# Side-chain swaps in a minibinder for a Bacillota NTPase

The target is an NTPase from Bacillota: MKRRLLLTGPIGCGKSTLIVNALGGAVRDAGGFLTLRVIEDGRLAGFDLCSLDGKTRERFLSFGGAGTVRSERPFTETAPALLRQAQEKKFALMDEIGGFELLYPDFYEALTAFLFSGKPCVGVLKALPGAEELTRRVKLPPEYMDAARELRELLEDDPDTLLLETTGRYDANAEGALRHWVEEYAL

The starting minibinder is: MTFAEELEELERLYDELIEEAREEEEEEEDEDDDDYYGPEGRASDILPAKLKEAVFQLFLKYFFPPQ

The predicted pose of the binder on its target:
């Protein structure tokens, strides 16, 4: 089984639930992070970076009446620290990578160094259609889509990465691949 | 109850809610010929985000309880 198993596919198709169901209690031995969309009053209020143990949760993108506000610390300080800590863990979980955080050069460098470090990882890569939607929603510069395509190409070309496109949590192929990955790298 | 059992119940609930929301939004789009573009406030876009949050809270409850 390849060391890096990344799911990609439509937003909301259940990729995260497939992963956490396959990992179960093995997540206690994982490093990495999650990103969460924060919903307030039926609207997207922002995005949070979360450590897996729930002890760190930081807003990196906020939407409000004054417009969109970015906070740099989550991806220039917090996430790189979480990646360094993940080197001391059995494996990493990253759900989701490939958002606008790729625009922070130091983070992009830290992420790619981590991904190709040999540490086993499982996670979710933002699909390019989702990156296009994010670009429109947040009005991101064209450099973001360039970085998103570059990251995807690096992973597609890597012989130690399995990038699986999936349609949801009822995808038996993705579920089987996750089970094999967990048996080899997480247990 | 186990994590897997609670997760399955949560998924089942949200599957039903998301499908209902998508059906309602398709009907509204068919009835409204104006260029209706659901903002990120549409239920079919909001509910998957709420599901991920709920799954994370369930995950914390089972695997990272308060120390």
């Amino acid at each position: 089984m390849k060391r890096r198993l990344l799911l990609t596919g439509p937003i909301g198709c259940g990729k995260s639930t497939l992963i956490v169901n396959a990992l179960g209690g093995a997540v206690r031995d994982a490093g990495g992070f999650l990103t969460l969309r924060v919903i307030e009053d039926g609207r997207l209020a922002g995005f949070d970076l979360c450590s897996l143990d729930g002890k760190t949760r930081e807003r990196f993108l906020s939407f409000g009446g004054a417009g969109t506000v970015r906070s740099e610390r989550p991806f220039t300080e917090t996430a790189p620290a979480l990646l360094r800590q993940a080197q001391e863990k059995k494996f990493a979980l990253m759900d989701e990578i490939g958002g606008f955080e790729l625009l922070y050069p130091d983070f992009y460098e830290a992420l790619t160094a981590f991904l190709f470090s040999g540490k086993p990882c499982v996670g979710v890569l933002k699909a390019l259609p989702g990156a296009e939607e994010l670009t429109r929603r947040v009005k991101l510069p064209p450099e973001y889509m360039d970085a998103a395509r570059e990251l995807r190409e690096l992973l597609e070309d890597d012989p130690d990465t399995l990038l699986l496109e999936t349609t949801g949590r009822y995808d038996a192929n993705a579920e089987g691949a996750l089970r094999h990955w967990v048996e080899e790298y997480a247990l | 109850m186990t994590f897997a059992e609670e997760l399955e119940e949560l998924e089942r609930l949200y599957d039903e809610l998301i499908e209902e929301a998508r059906e309602e939004e398709e009907e509204e789009e068919d009835e409204d010929d104006d260029d209706y573009y659901g903002p990120e406030g549409r239920a079919s876009d909001i509910l998957p985000a709420k599901l991920k949050e709920a799954v994370f809270q369930l995950f914390l409850k089972y695997f990272f309880p308060p120390q």

All structures and binding outcomes here are computed predictions, with no assay behind them.

## Y36E + F56Y

What do a loop glutamate and an extra hydroxyl do? Together they are predicted to boost binding. Y56 keeps the phenylalanine's place against target L34, L36 and C50 and adds a hydrogen bond to the backbone of S51. That bond is the likelier cause, though unproven, since E36 only brings a like charge near target E133. Both swaps enter the template, the design that subsequent rounds build on.

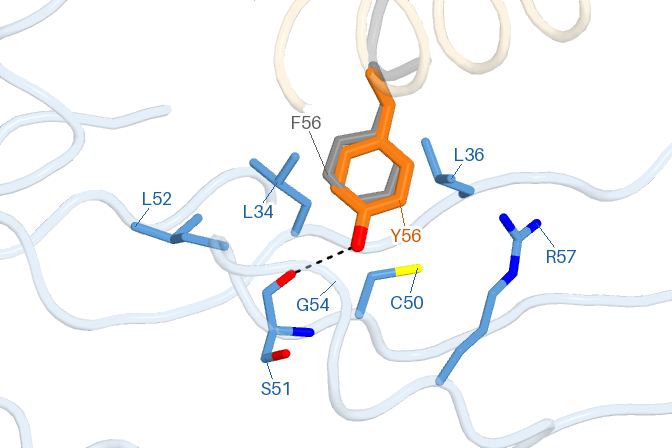
F56Y near target L34, L36, C50 and S51, with the old side chain gray, the new one orange and target residues blue. Throughout, dashed lines are the polar contacts of just the one model drawn; the text follows the consensus of the predictions, so the two can differ.

## Y37F + F63Y

What if one ring loses a hydroxyl and another gains one? Predicted binding is about the same, so the template stays. F37 gives up the tyrosine's contact with target L134 and R137, while Y63 lies along target G24, G25, V27 and R28 just as phenylalanine did.

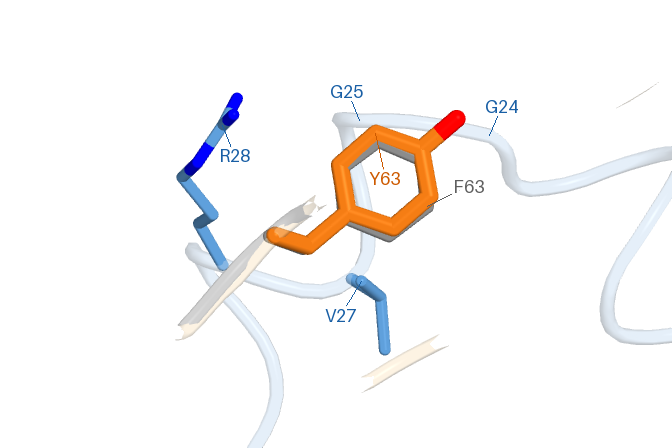
F63Y beside target G24, G25, V27 and R28.

## E36R + V55T

Do a charge reversal and a threonine matter? The predicted effect is neutral, and neither is kept. R36 removes the like-charge pairing with target E133 but finds no steady partner. In the second helix, T55 touches target T17 where valine touched V20.

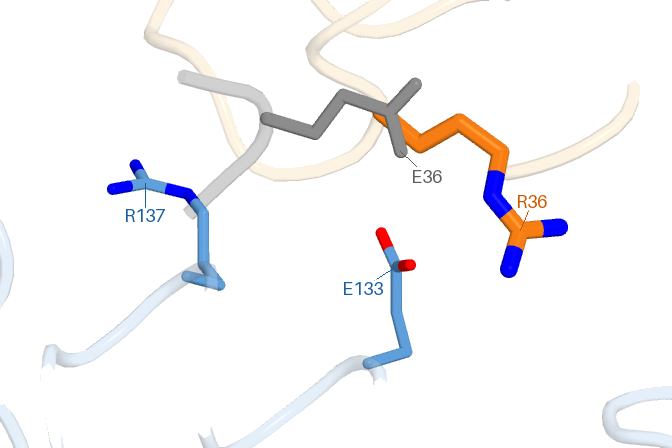
E36R with target E133 and R137.

## F3Y + A49I

How do slightly larger side chains fare? This pair is predicted to bind worse and is dropped. F3 rested on target V20, whereas Y3 only grazes V20 and G24. I49 meets target R37 and I39 as alanine did, so its bulk brings no new partner. Binder F63 also loses its backbone hydrogen bond to target R28.

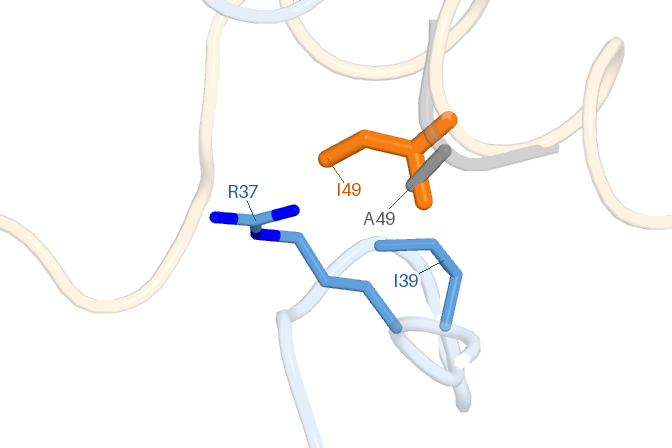
A49I next to target R37 and I39.

## L51F + K52D

What comes of a new ring beside a reversed charge? Binding is expected to stay level, and the template stands. K52 touched target S16 and L36, bonded to the backbones of T35 and D95, and formed a salt bridge with D95. D52 trades all that for a salt bridge to target R37, while F51 reaches target T17 and R169. Gains and losses may cancel.

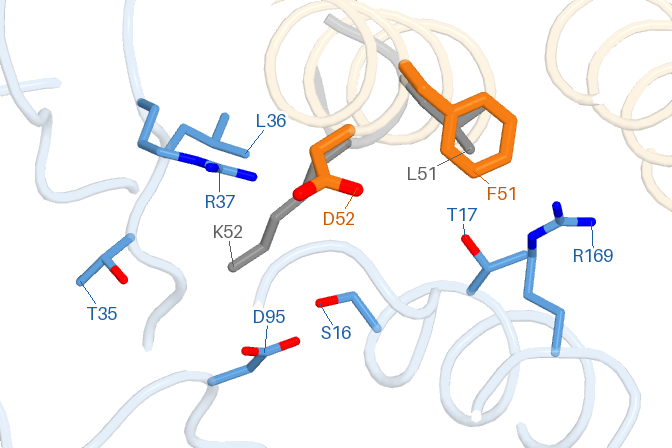
K52D and L51F among target S16, T17, R37, D95 and R169.

## D34Y + K52M

What happens when two charges are removed? Little changes in predicted binding, and both swaps are set aside. Y34 loses a backbone hydrogen bond to target R137. M52 sits against target S16 and T17 without the lysine's polar bonds, suggesting that those bonds are dispensable.

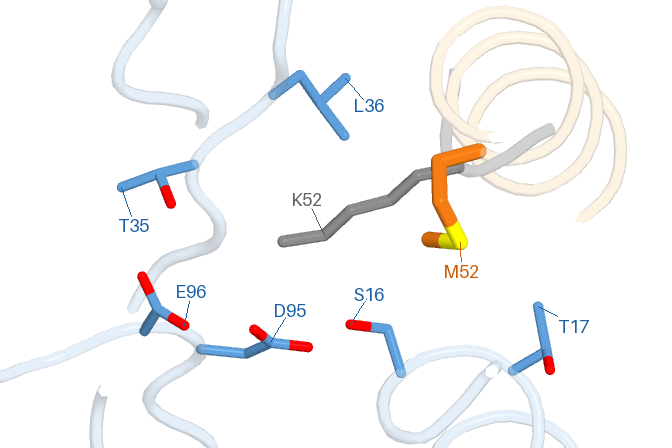
K52M near target S16, T17 and D95.

## L7F + K50P + F63L

How does the binder respond to changes in both helices? The swaps are predicted to destabilize the complex severely, leaving no reliable binding pose, and are discarded. In the template, L7 touches target T17 and N21, K50 touches I39, and F63 covers G24, G25, V27 and R28. Proline within a helix is a natural suspect because it interrupts backbone hydrogen bonding, but any of the three could contribute.

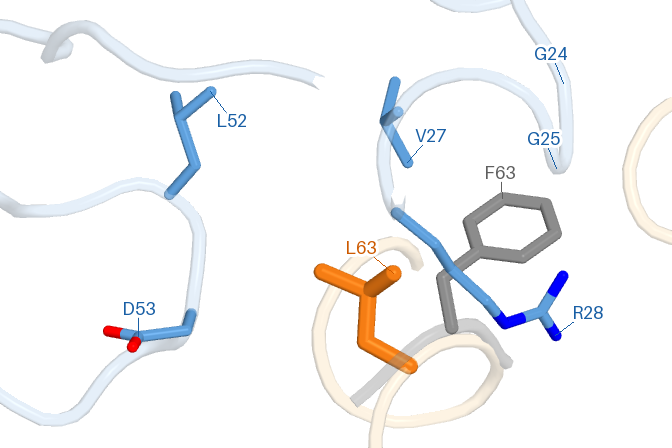
F63L laid onto the template's pose, by target G24, G25, V27 and R28.

## E36P + E40K + L60I

What about two loop swaps and a leucine isomer? The prediction is essentially unchanged, as is the template. P36 has no steady partner, and K40 merely brushes target G42 and R43, where glutamate leaned on R43. I60 preserves the leucine's contact with target D53 and G54.

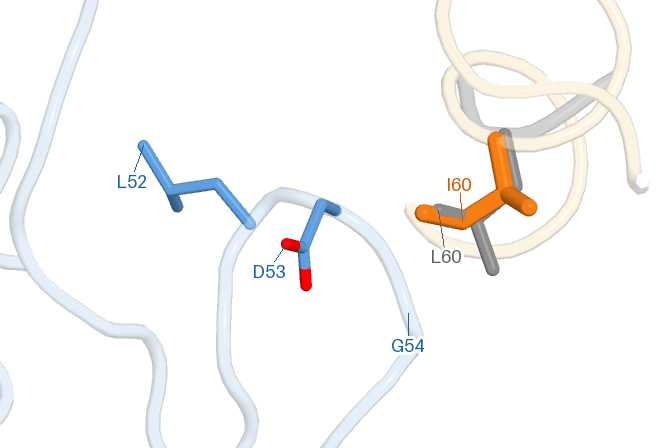
L60I beside target L52, D53 and G54.

## P39S + P48F + F59Y

Where do a serine and two aromatic swaps lead? They are expected neither to help nor to hurt, and are not kept. S39 stays peripheral, F48 adds target I11 to the proline's G12 contact, and Y59 gains target V20 and a hydrogen bond to the L52 backbone. Binder Y62 and F63 lose their backbone bonds to target R28, possibly offsetting the gains.

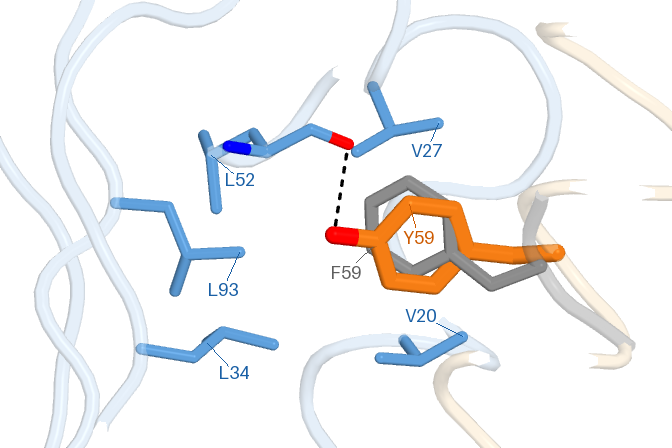
F59Y among target V20, V27, L34 and L52.

## F3L + L60F

What if a phenylalanine and a leucine trade places? The predicted effect is negative, so the template holds. L3 loses touch with target V20, and F60 meets target L34 and L52 instead of D53 and G54. The pose shifts, and binder Y56 parts from target L36 and C50. New contacts from binder E8 to target R169 and Y170 apparently cannot compensate.

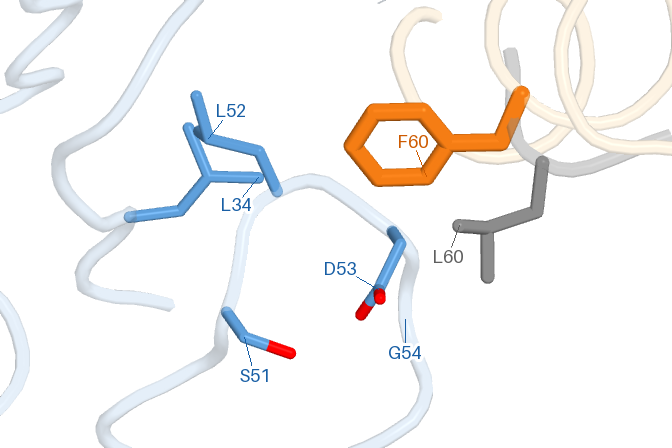
L60F near target L34, L52, D53 and G54.

## P39N + K52R + F64Y

How do asparagine, arginine and tyrosine fare together? They are predicted to diminish binding and are dropped. R52 keeps the lysine's polar bonds and adds one to target S16. N39 loses a faint touch on target R43 and L44, and Y64 lacks the phenylalanine's contact with target V27. These small differences do not clearly explain the result.

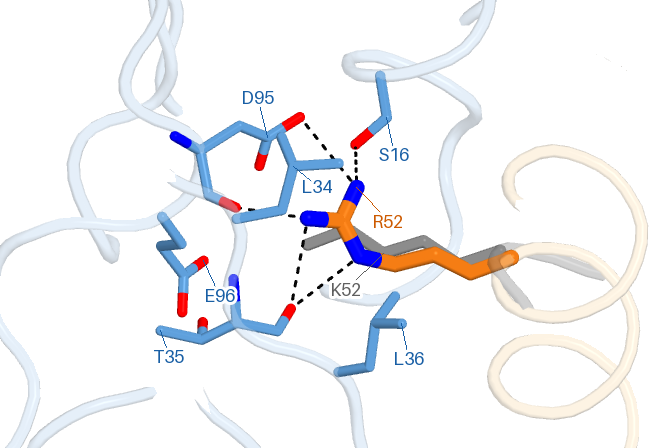
K52R with target S16, T35, L36 and D95.

## Y37F + A49L + K52R

What does the arginine do in different company? This combination is expected to hurt and is also left behind. R52 retains the salt bridge to target D95 but lacks the bonds to the T35 and D95 backbones. L49 extends to target I11, and F37 again leaves target L134 and R137. Y37F appeared harmless earlier, which points tentatively toward the other two swaps.

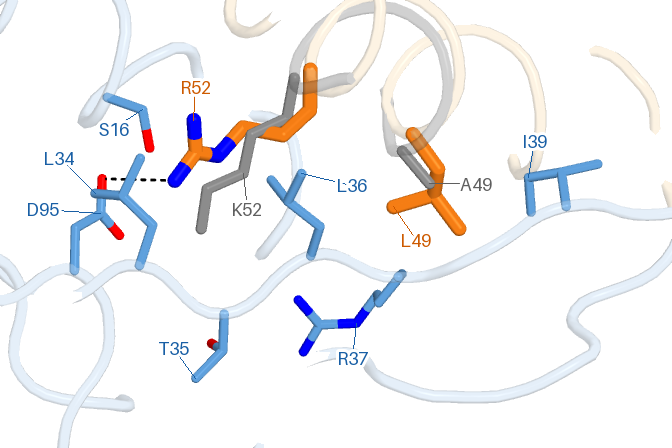
K52R and A49L near target S16, R37, I39 and D95.

## I46K + A49D + E53K

What follows from three charge changes along the second helix? The design is predicted to bind far worse, with no dependable pose, and is discarded. I46 and A49 both offered nonpolar surface to target I39, and charges there probably fit poorly. E53K also replaces the salt-bridge partner of target R57 with a like charge.

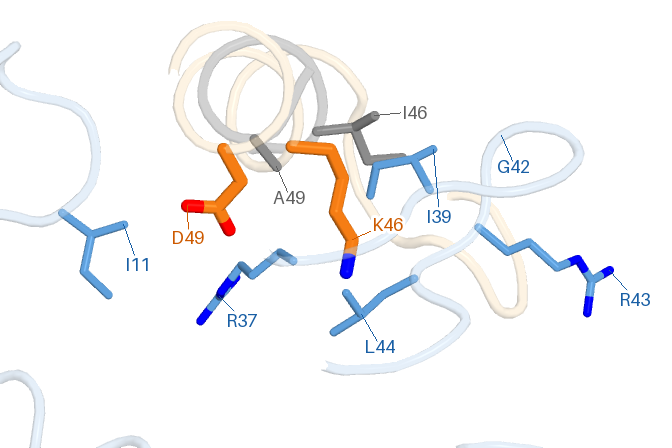
I46K and A49D laid onto the template's pose, near target R37, I39 and G42.

## K52R + F63I

And arginine paired with isoleucine? Predicted binding is worse, and the template remains. R52 reproduces the lysine's contacts, while I63 keeps target V27 and R28 but loses G24 and G25. A flat ring may cover those glycines better than a branched chain. Still, every design with R52 has been predicted to bind worse, so the arginine may share the blame.

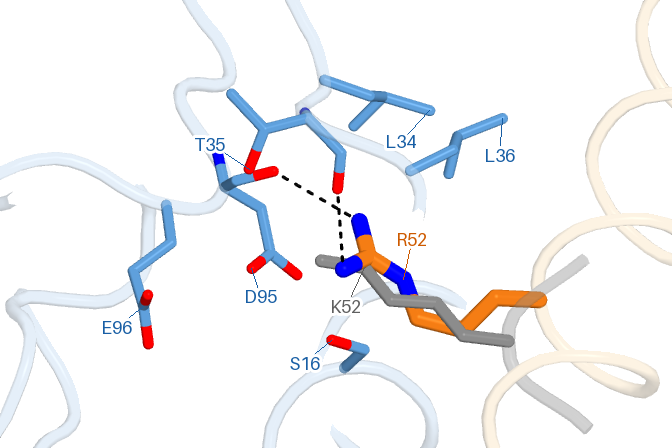
K52R beside target S16, T35, L36 and D95.

## E11M + K52D + F59M

What do two methionines and an aspartate bring? They are predicted to stabilize the complex, and all three join the template. M11 lies against target T17 and R169, as glutamate did. D52 again exchanges the lysine's network around target D95 for a salt bridge to R37. M59 keeps target V27 and L52 but releases L34. Elsewhere, binder F3 gains target G24 and binder D15 settles against target Y170, though the backbone bonds to target R28 disappear.

Flexible methionines may let the helices seat more comfortably. However, no swap is isolated, and K52D gave no predicted gain when paired with L51F.

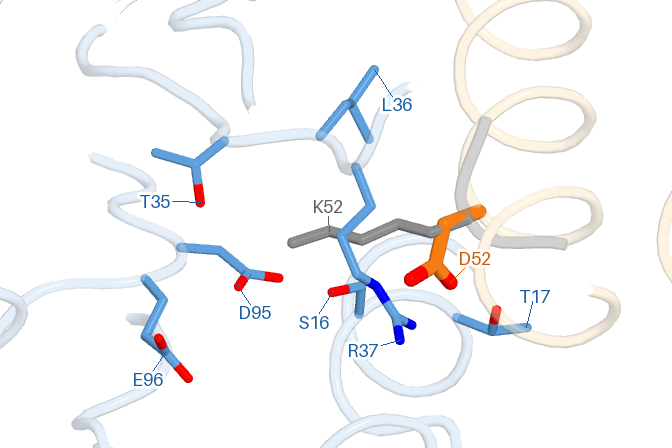
K52D among target S16, T35, R37 and D95.

## D33L + P48E

Does it matter if one acid leaves the loop and another enters the helix? The predicted effect is negligible, and neither is adopted. Position 33 has no steady target contact either way. E48 keeps the proline's contact with target G12 and adds a salt bridge to R169.

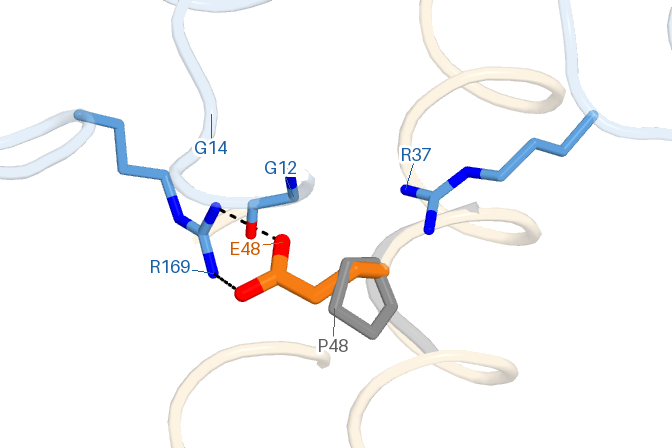
P48E near target G12 and R169.

## E40N + P48E

What if that glutamate comes with a loop asparagine? Predicted binding again matches the template, which is retained. E48 pairs with target R169 once more, while N40 loses the contact with target R43.

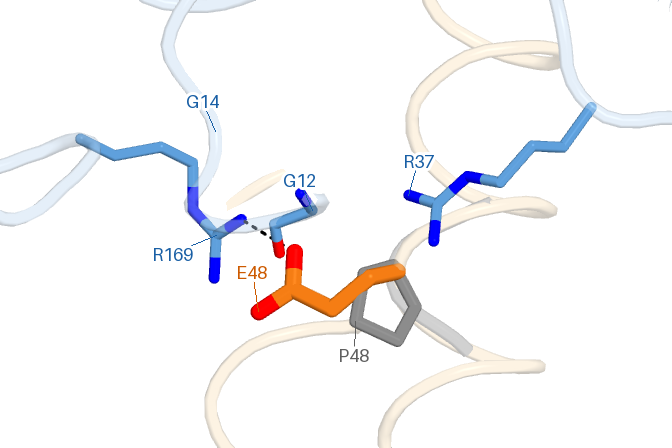
P48E with target G12, G14, R37 and R169.

## P48E + K50E

How about two nearby glutamates? Binding is expected to hold steady, and the pair is not kept. E50 touches target I39 as lysine did, and E48 repeats its bridge to target R169. That bridge has brought no predicted gain with any companion swap, perhaps because binder D15 already pairs with the same arginine.

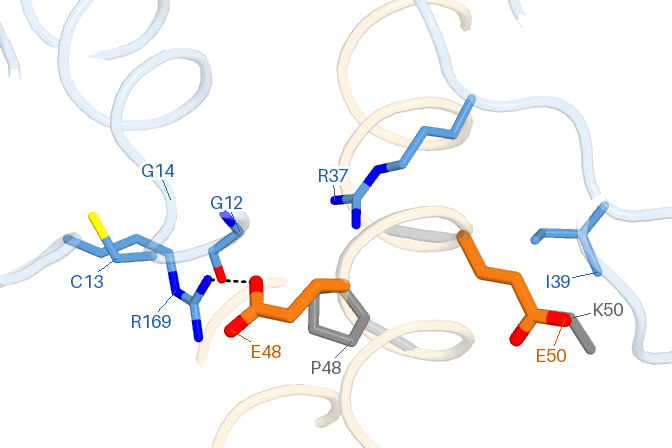
P48E and K50E near target G12, I39 and R169.

## The resulting design

The best design carries E11M + Y36E + K52D + F56Y + F59M. It is predicted to bind better than the start, with a confidently modelled interface.

Its sequence is: MTFAEELEELMRLYDELIEEAREEEEEEEDEDDDDEYGPEGRASDILPAKLDEAVYQLMLKYFFPPQ

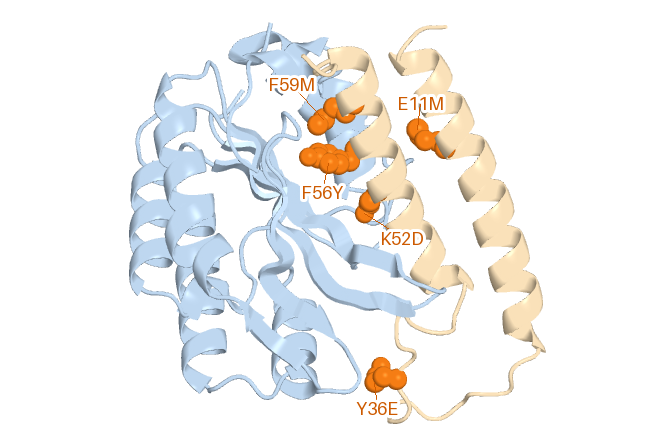
The final complex, with the target pale blue, the binder pale orange and side chains that differ from the start as orange spheres.

## What this target wants

The predictions favor a largely nonpolar face on the binder's second helix. Tyrosine at 56 covers target L34, L36 and C50 while bonding to the S51 backbone. Methionine at 59 and phenylalanine at 64 meet target V27 and L52. Position 60 accepts leucine or isoleucine, and 63 suits an aromatic ring over target G24 and G25. I46 and a small A49 flank target I39.

On the first helix, the favored residues are F3 against target V20, L7 against N21 and M11 against T17 and R169. Binder acids D15, D52 and E53 pair with target R169, R37 and R57, respectively, although lysine and methionine also appear tolerated at 52. Loop positions 33, 34, 36, 37 and 40 seem permissive.

The predictions argue against replacing F3, enlarging A49, or using arginine at 52, phenylalanine at 60 or an aliphatic residue at 63. The steepest predicted losses came with the set that included proline at 50 and with the combined charge changes at 46, 49 and 53. Since the swaps were always made in groups, these preferences for single positions remain inferences.